A binder at this site on the ribonuclease VapC from Actinomycetota has to cover a patch of leucine, phenylalanine and glycine while accommodating the polar backbone of nearby loops and a set of charged side chains. The starting design is a helical minibinder of 80 residues.

Target sequence: MKNIYIDSSAILKLIVQEKESDAVRSITRARFITSEISRVEIIRAVLRHEPKALKTAESVLKNINILTIDSATLTQAERLPERINIRGLDAIHLASAGKFGLRITALLTYDKQMAKAARELGFEVLAPTEVESED

Starting binder: MTPEERHTKEVLEDFARAERNLMAQAAKANRAELERVFEKLKRAHYRLAFFIRHFPNAAGKDEVLALYTAGVAELSRRLN

Here is the predicted structure of the unmutated complex.
């Protein structure tokens, strides 16, 4: 069982059908973990752009392990290495993933800035575009 | 022991075990395998440094950092 940190860009694909949605749903033997900031990001995006999916969003979020944000996490988001160029909210995601060491196997995101920053911190990054064929 | 101290101890033990496993793989590796092991070791070293920023007073951090620093230096010499 792999622990995969998933950000809002990838969670949204579990809620609203997009090009990559089937690929994300096909990931098996994984426990998804995210920050509680993802609840805010997802619910606001759904209410603004696809309100009919609100029940789906709530259901998807219930199946993800959601980490609370403590002050230590906020401090580390503020103090990411200077070479890491990302937005403040994305820094919270990286800080949240970082405190678990190698217990987070990979980071699942479709945000290119997040992916670049995660790789610079040593994370493996996943952004599948196709379902693995077993024919 | 506090929950935080137990957490950091367990995570640092994971890092130490990963370093030992990678160095054991390196001892048996051909050149292509050694390059892959070295890349994995460098990535884990970055992950360790990032973890320690969250817990700068974690007991045992200096010992595990020393393992990674030495391992990276050794594999770098073998590949240079």
């Amino acid at each position: 069982m792999k622990n995969i940190y998933i950000d809002s860009s990838a969670i949204l694909k579990l809620i609203v059908q997009e090009k990559e949605s089937d690929a994300v749903r096909s990931i098996t033997r994984a426990r998804f973990i995210t920050s509680e900031i993802s609840r805010v990001e997802i619910i606001r995006a759904v209410l603004r752009h696809e309100p009919k999916a609100l029940k789906t969003a709530e259901s998807v979020l219930k199946n993800i392990n959601i980490l609370t944000i403590d002050s230590a996490t906020l401090t580390q988001a503020e103090r990411l290495p200077e070479r890491i160029n990302i937005r403040g909210l994305d820094a919270i995601h990286l800080a949240s993933a970082g405190k678990f060491g190698l217990r987070i196997t990979a980071l699942l995101t479709y945000d290119k800035q997040m992916a670049k920053a995660a790789r610079e911190l040593g994370f493996e990054v996943l952004a599948p575009t196709e379902v693995e064929s077993e024919d | 022991m506090t929950p935080e101290e137990r957490h950091t101890k367990e995570v640092l033990e994971d890092f130490a075990r990963a370093e030992r496993n990678l160095m054991a793989q390196a001892a048996k590796a051909n050149r292509a395998e050694l390059e892959r092991v070295f890349e994995k070791l460098k990535r884990a070293h970055y992950r360790l440094a990032f973890f320690i920023r969250h817990f700068p007073n974690a007991a045992g951090k200096d010992e595990v950092l020393a393992l990674y620093t030495a391992g990276v230096a050794e594999l770098s010499r073998r590949l240079n």

All structures and binding effects here come from computation, not from experiment. Each round is compared with the parent, the best design up to that point. Binder residues discussed are numbered below 60, and target residues above 70.

Round 1 makes the replacement Y46P in binder helix 2, where Tyr46 only grazes target Arg83, Glu120, Leu121 and Gly122. If Y46P is introduced, the predicted verdict for binding is severe impairment. The variant cannot be placed reliably on the target. Proline lacks an amide hydrogen and probably disrupts the helix, so the parent stays.

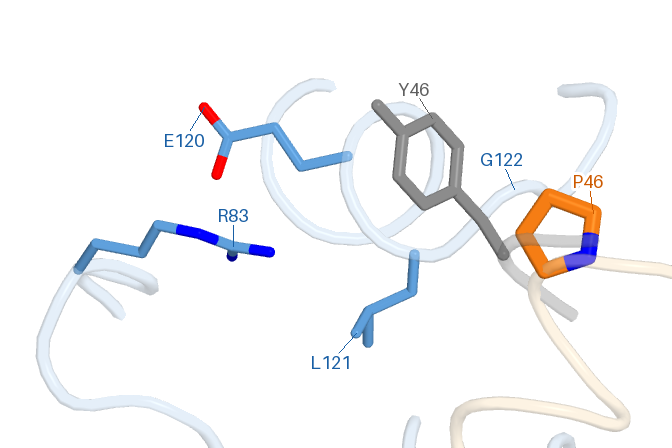
Y46P beside target Arg83, Glu120, Leu121 and Gly122, with the old side chain gray, the new one orange and target residues blue. Only one of the repeated predictions is pictured each time, with dashes for its possible hydrogen bonds; the description keeps to bonds found in a majority of the models.

Round 2 tries H7Q in helix 1, where His7 hydrogen-bonds to the backbone of target Lys99 and rests on Phe100. On the matter of H7Q, predicted binding is essentially unaffected, and the parent stays. Gln7 keeps Phe100 but loses the hydrogen bond. New contacts from binder Phe50 to Gln76 and His54 to Ala72 may compensate.

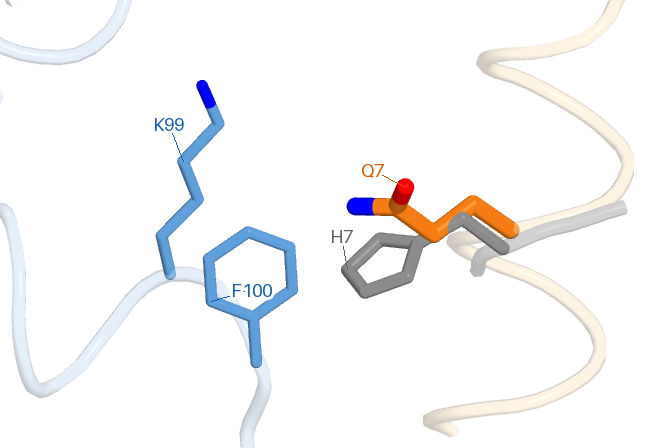
H7Q with target Lys99 and Phe100.

Round 3 introduces R47E in helix 2. Arg47 hydrogen-bonds to the target backbone at Gly101, Ile104 and Leu121, the last through its own backbone, and lies against Leu102, Gly122 and Phe123. Modelled against the target, the variant shows a large loss in affinity and is dropped. No dependable bound arrangement emerges, plausibly because the shorter, negative glutamate cannot donate hydrogen bonds to backbone carbonyls.

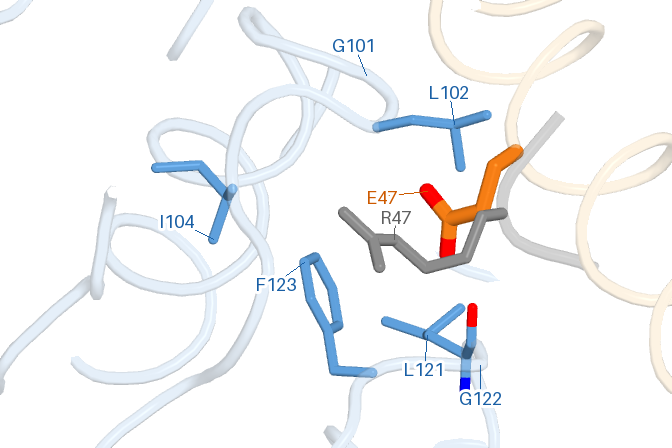
R47E with target Gly101, Leu102, Ile104 and Leu121 to Phe123.

Round 4 combines F15Q+F50Y. Phe15, in helix 1, covers target Gly101 and Leu102, while Phe50, in helix 2, nestles among Leu80, Leu94, Gly98, Leu121 and Phe123. Predicted affinity stands far below that of the parent, which is retained. The complex has no convincing geometry. Both replacements bring polar groups to nonpolar contacts, and either could be responsible.

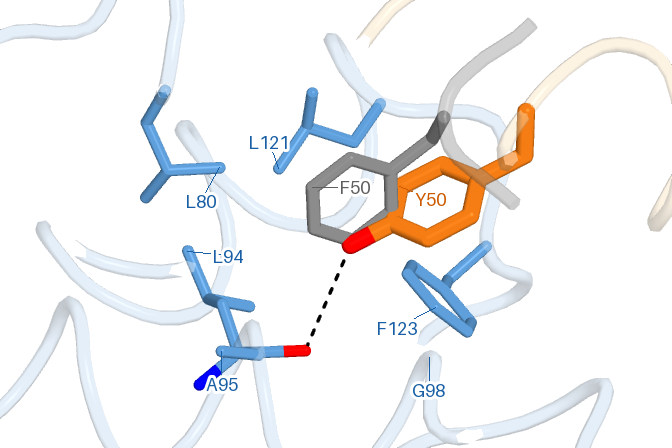
F50Y among target Leu80, Leu94, Ala95, Gly98, Leu121 and Phe123.

Round 5 tests H7Q+H54E. His7 meets target Lys99 and Phe100; His54, in helix 2, touches Gln76, Ala95, Gly98 and Lys99 and hydrogen-bonds to the Ala95 backbone. With both introduced, the computed verdict is no real change, and neither is kept. Gln7 holds only Phe100 and Glu54 only Gln76, suggesting that the histidines' hydrogen bonds bring little net benefit.

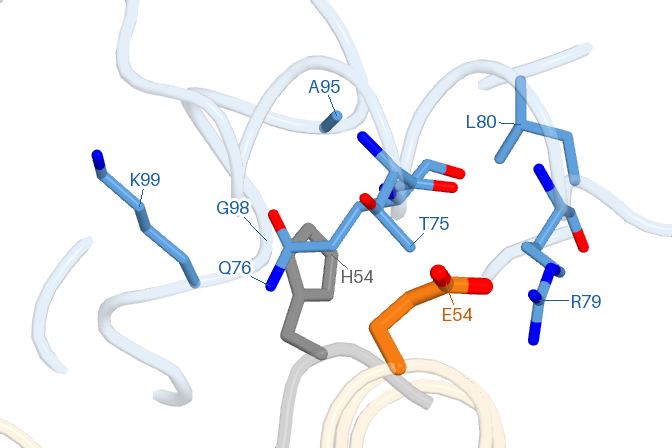
H54E with target residues including Gln76, Ala95, Gly98 and Lys99.

Round 6 makes R47V+F50I, replacing the arginine that bonds to the target's loop backbone and the phenylalanine among its leucines. Predicted binding suffers heavily, and the parent stays. No trustworthy placement is found. These smaller, beta-branched residues probably reach less far and favor the helix less, though their effects cannot be separated.

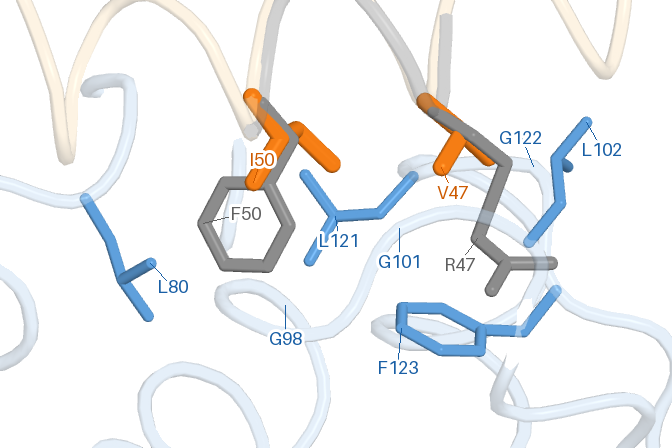
R47V+F50I laid onto the parent's pose, with target Leu80, Gly98, Gly101, Leu102 and Leu121 to Phe123.

Round 7 tries V11M in helix 1, where Val11 touches target Phe100. Scored against the target, the variant shows a predicted gain in affinity and becomes the parent. Met11 keeps Phe100 and also reaches Arg103. Its longer, flexible side chain probably covers more nonpolar surface, including the arginine's hydrocarbon stem.

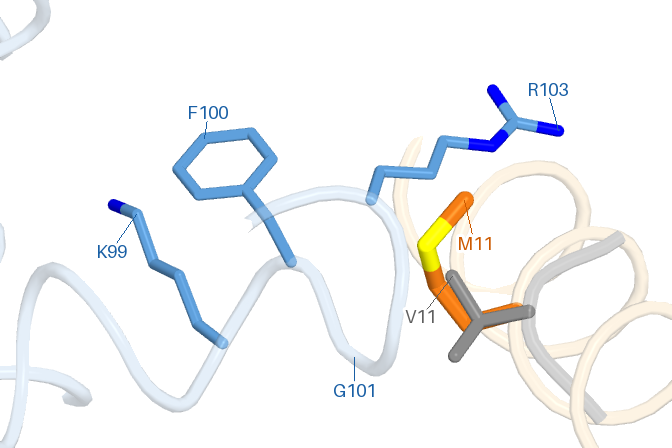
V11M with target Lys99, Phe100, Gly101 and Arg103.

Round 8 places A24E in helix 1, where Ala24 has no lasting contact with the target. Expected affinity stands about level with that of the parent, so alanine remains. Glu24 finds no steady partner either, which likely explains the indifference.

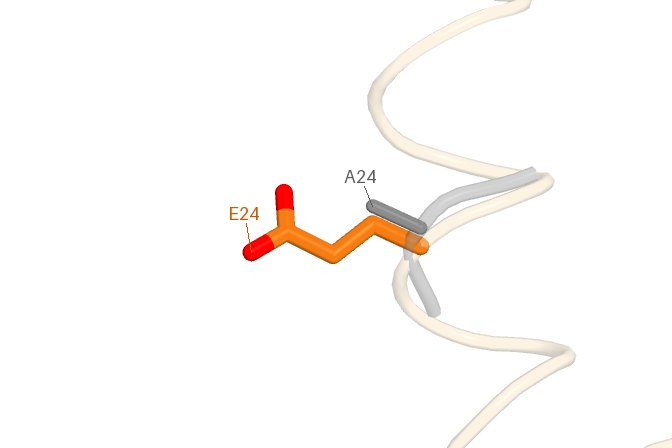
A24E, with no target residue near enough to draw.

Round 9 pairs E10D+F51Y. Glu10, in helix 1, forms a salt bridge with target Arg103, and Phe51, in helix 2, leans on Lys99. If both are introduced, the predicted verdict is little change, and the parent stays. The shorter Asp10 only brushes Arg103, Tyr51 adds Gly101, and binder His54 gains contacts with Ala95 and Gly98. Losses and gains may cancel, or all may be small.

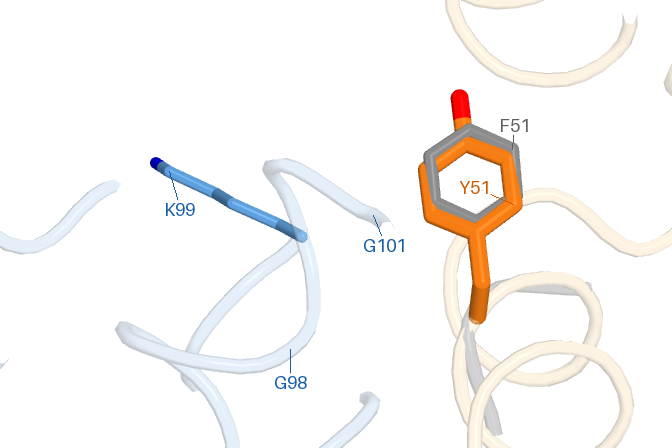
F51Y with target Gly98, Lys99 and Gly101.

Round 10 tests M11K+R53Y. Met11 lies on target Phe100 and Arg103; Arg53, in helix 2, bonds to the Arg79 backbone and touches Pro81. For this pair, modelled binding suffers greatly, and neither is kept. Tyr53 retains the hydrogen bond and trades Pro81 for Gln76 and Arg79. Lys11 keeps both neighbors but puts positive charge beside Arg103. Repulsion is a plausible cause, although it is not isolated.

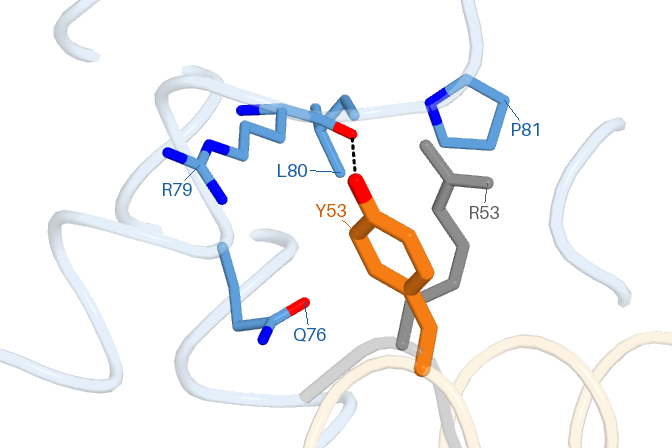
R53Y with target Gln76, Arg79, Leu80 and Pro81.

Round 11 makes F50V. In the parent, Phe50 contacts target Gln76, Leu80, Leu94, Gly98, Leu121 and Phe123. The variant registers a large computed loss in affinity and is discarded. Val50 reaches only Leu121, and binder Arg47 loses its backbone bond to that residue. Valine appears too small to fill this hydrophobic pocket.

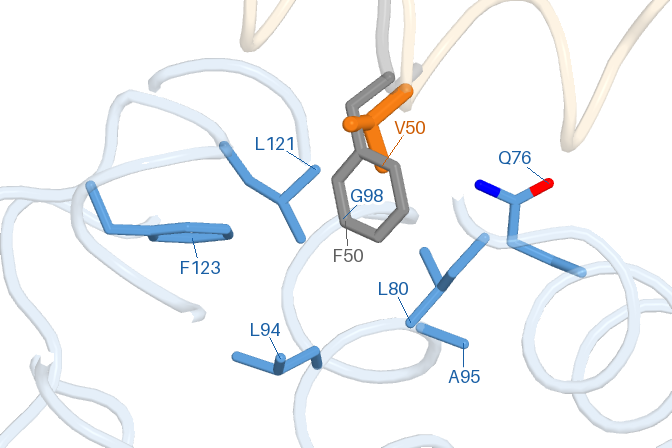
F50V with target residues including Leu80, Leu94, Leu121 and Phe123.

Round 12 combines Y46R+H54L. Tyr46 skims the target around Gly122, while His54 in this parent touches Thr73, Gln76 and Lys99, with a backbone hydrogen bond to Gln76. Predicted affinity stands far above that of the parent, and both replacements are carried forward. Arg46 settles on Gly122. Leu54 lies against Gln76, Ala95, Gly98 and Lys99 and bonds through its backbone to Arg79, which binder Pro56 now touches too. Leucine may suit this largely nonpolar surface better, but neither replacement is tested alone.

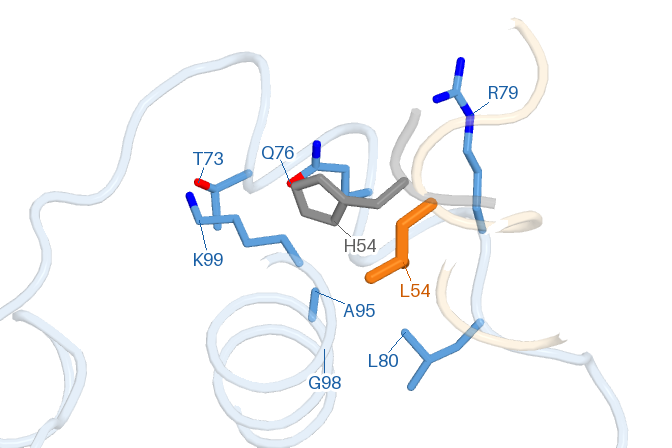
H54L with target residues including Gln76, Arg79, Ala95, Gly98 and Lys99.

Round 13 tries R46H, replacing the arginine that rests on target Gly122. If R46H is introduced, the expected verdict is no appreciable change, so Arg46 stays. His46 makes only glancing contact with Glu120, Leu121 and Gly122. This hints that the preceding gain owes more to Leu54, or to removing tyrosine, than to arginine itself.

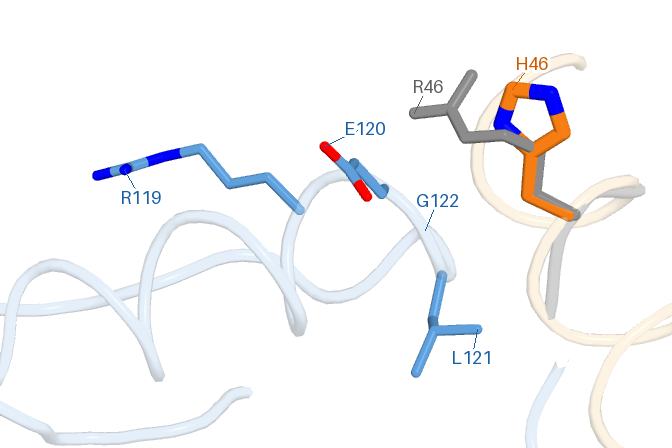
R46H with target Arg119, Glu120, Leu121 and Gly122.

Round 14 makes R43E in helix 2, where Arg43 scarcely reaches target Gly122. As for binding, it is predicted to be about the same, and the parent stays. Glu43 is equally peripheral, probably too far out for the charge reversal to matter.

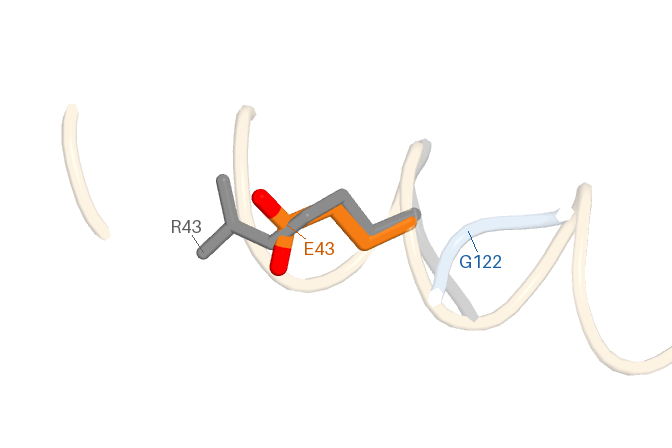
R43E with target Gly122.

Round 15 introduces R53H. Arg53 bonds to the backbone of target Arg79, touches Pro81 and, in this parent, forms a salt bridge with Glu82. Modelled against the target, the variant shows no clear change in affinity and is not adopted. His53 keeps the Arg79 bond and Pro81 and adds Leu80. That packing may offset losing both the salt bridge and the backbone bond from binder Leu54 to Arg79.

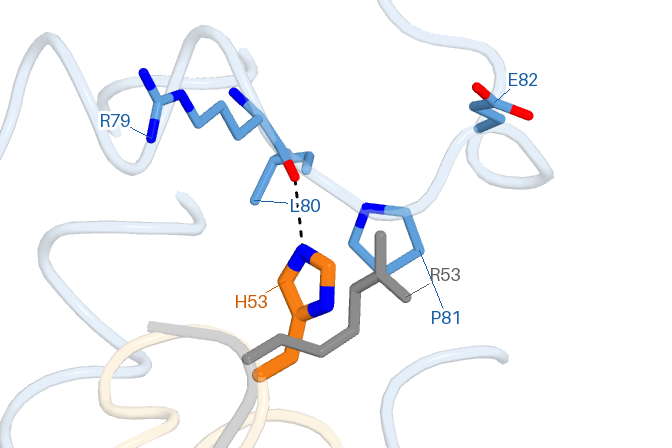
R53H with target Arg79, Leu80, Pro81 and Glu82.

Round 16 tests P56F in the loop after helix 2, where Pro56 rests on target Arg79. Computed affinity stands far below that of the parent, so proline remains. Phe56 still touches Arg79, but binder Leu54 loses Ala95 and Lys99. Proline's rigid ring may help hold the neighboring helix end in position.

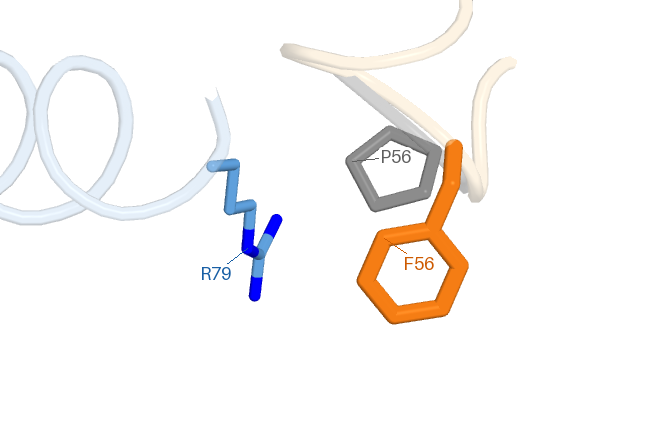
P56F with target Arg79.

Round 17 pairs H7F+R47Y. His7 engages target Lys99 and Phe100, and Arg47 bonds to the backbone at Gly101, Ile104 and Leu121. With both introduced, the predicted verdict is severe impairment, and the parent stays. Phe7 touches both old neighbors without the hydrogen bond. Tyr47 still bonds to Gly101 and Ile104 and touches more residues, but the Leu121 bond disappears, as does binder Arg46's contact with Gly122. These contacts do not readily explain so large a loss.

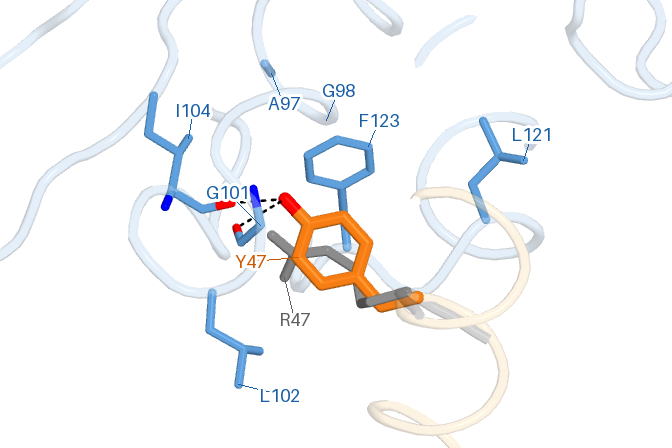
R47Y with target residues including Gly98, Gly101, Leu102, Ile104 and Phe123.

The best design overall carries V11M+Y46R+H54L. Its interface is modelled with confidence, and it is predicted to bind far better than the starting binder.

Final binder: MTPEERHTKEMLEDFARAERNLMAQAAKANRAELERVFEKLKRAHRRLAFFIRLFPNAAGKDEVLALYTAGVAELSRRLN

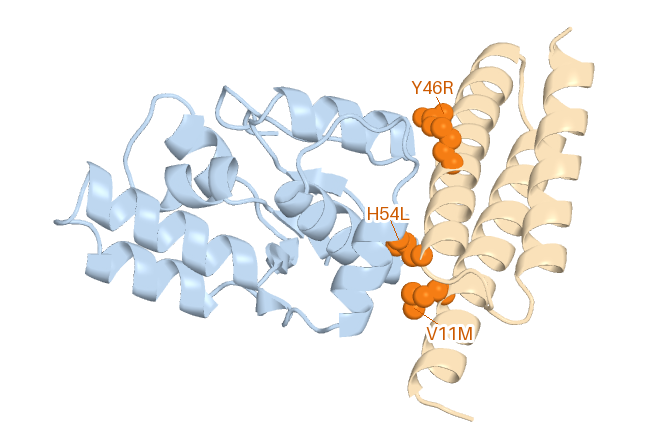
The final complex, with the target pale blue, the binder pale orange and the side chains changed by V11M+Y46R+H54L as orange spheres.

The predictions favor an interface carried mainly by binder helix 2. Phe50 fills the target's leucine-rich pocket, and Arg47 hydrogen-bonds to the loop backbone at Gly101 and Ile104; every variant altering either fares far worse. Leucine is favored at binder position 54, against target Ala95 and Gly98, at least with arginine or histidine at 46, and Pro56 appears to support it. On helix 1, the long, uncharged Met11 is preferred over valine beside target Phe100 and Arg103.

Binder positions 7, 10, 24, 43, 51 and 53 each tolerate at least one replacement without predicted gain. The predictions argue against proline within helix 2, glutamate at 47, a small side chain at 50 and phenylalanine at 56. Less certainly, because the evidence comes from paired replacements, they also disfavor positive charge at 11 and added polarity at 15 or 50.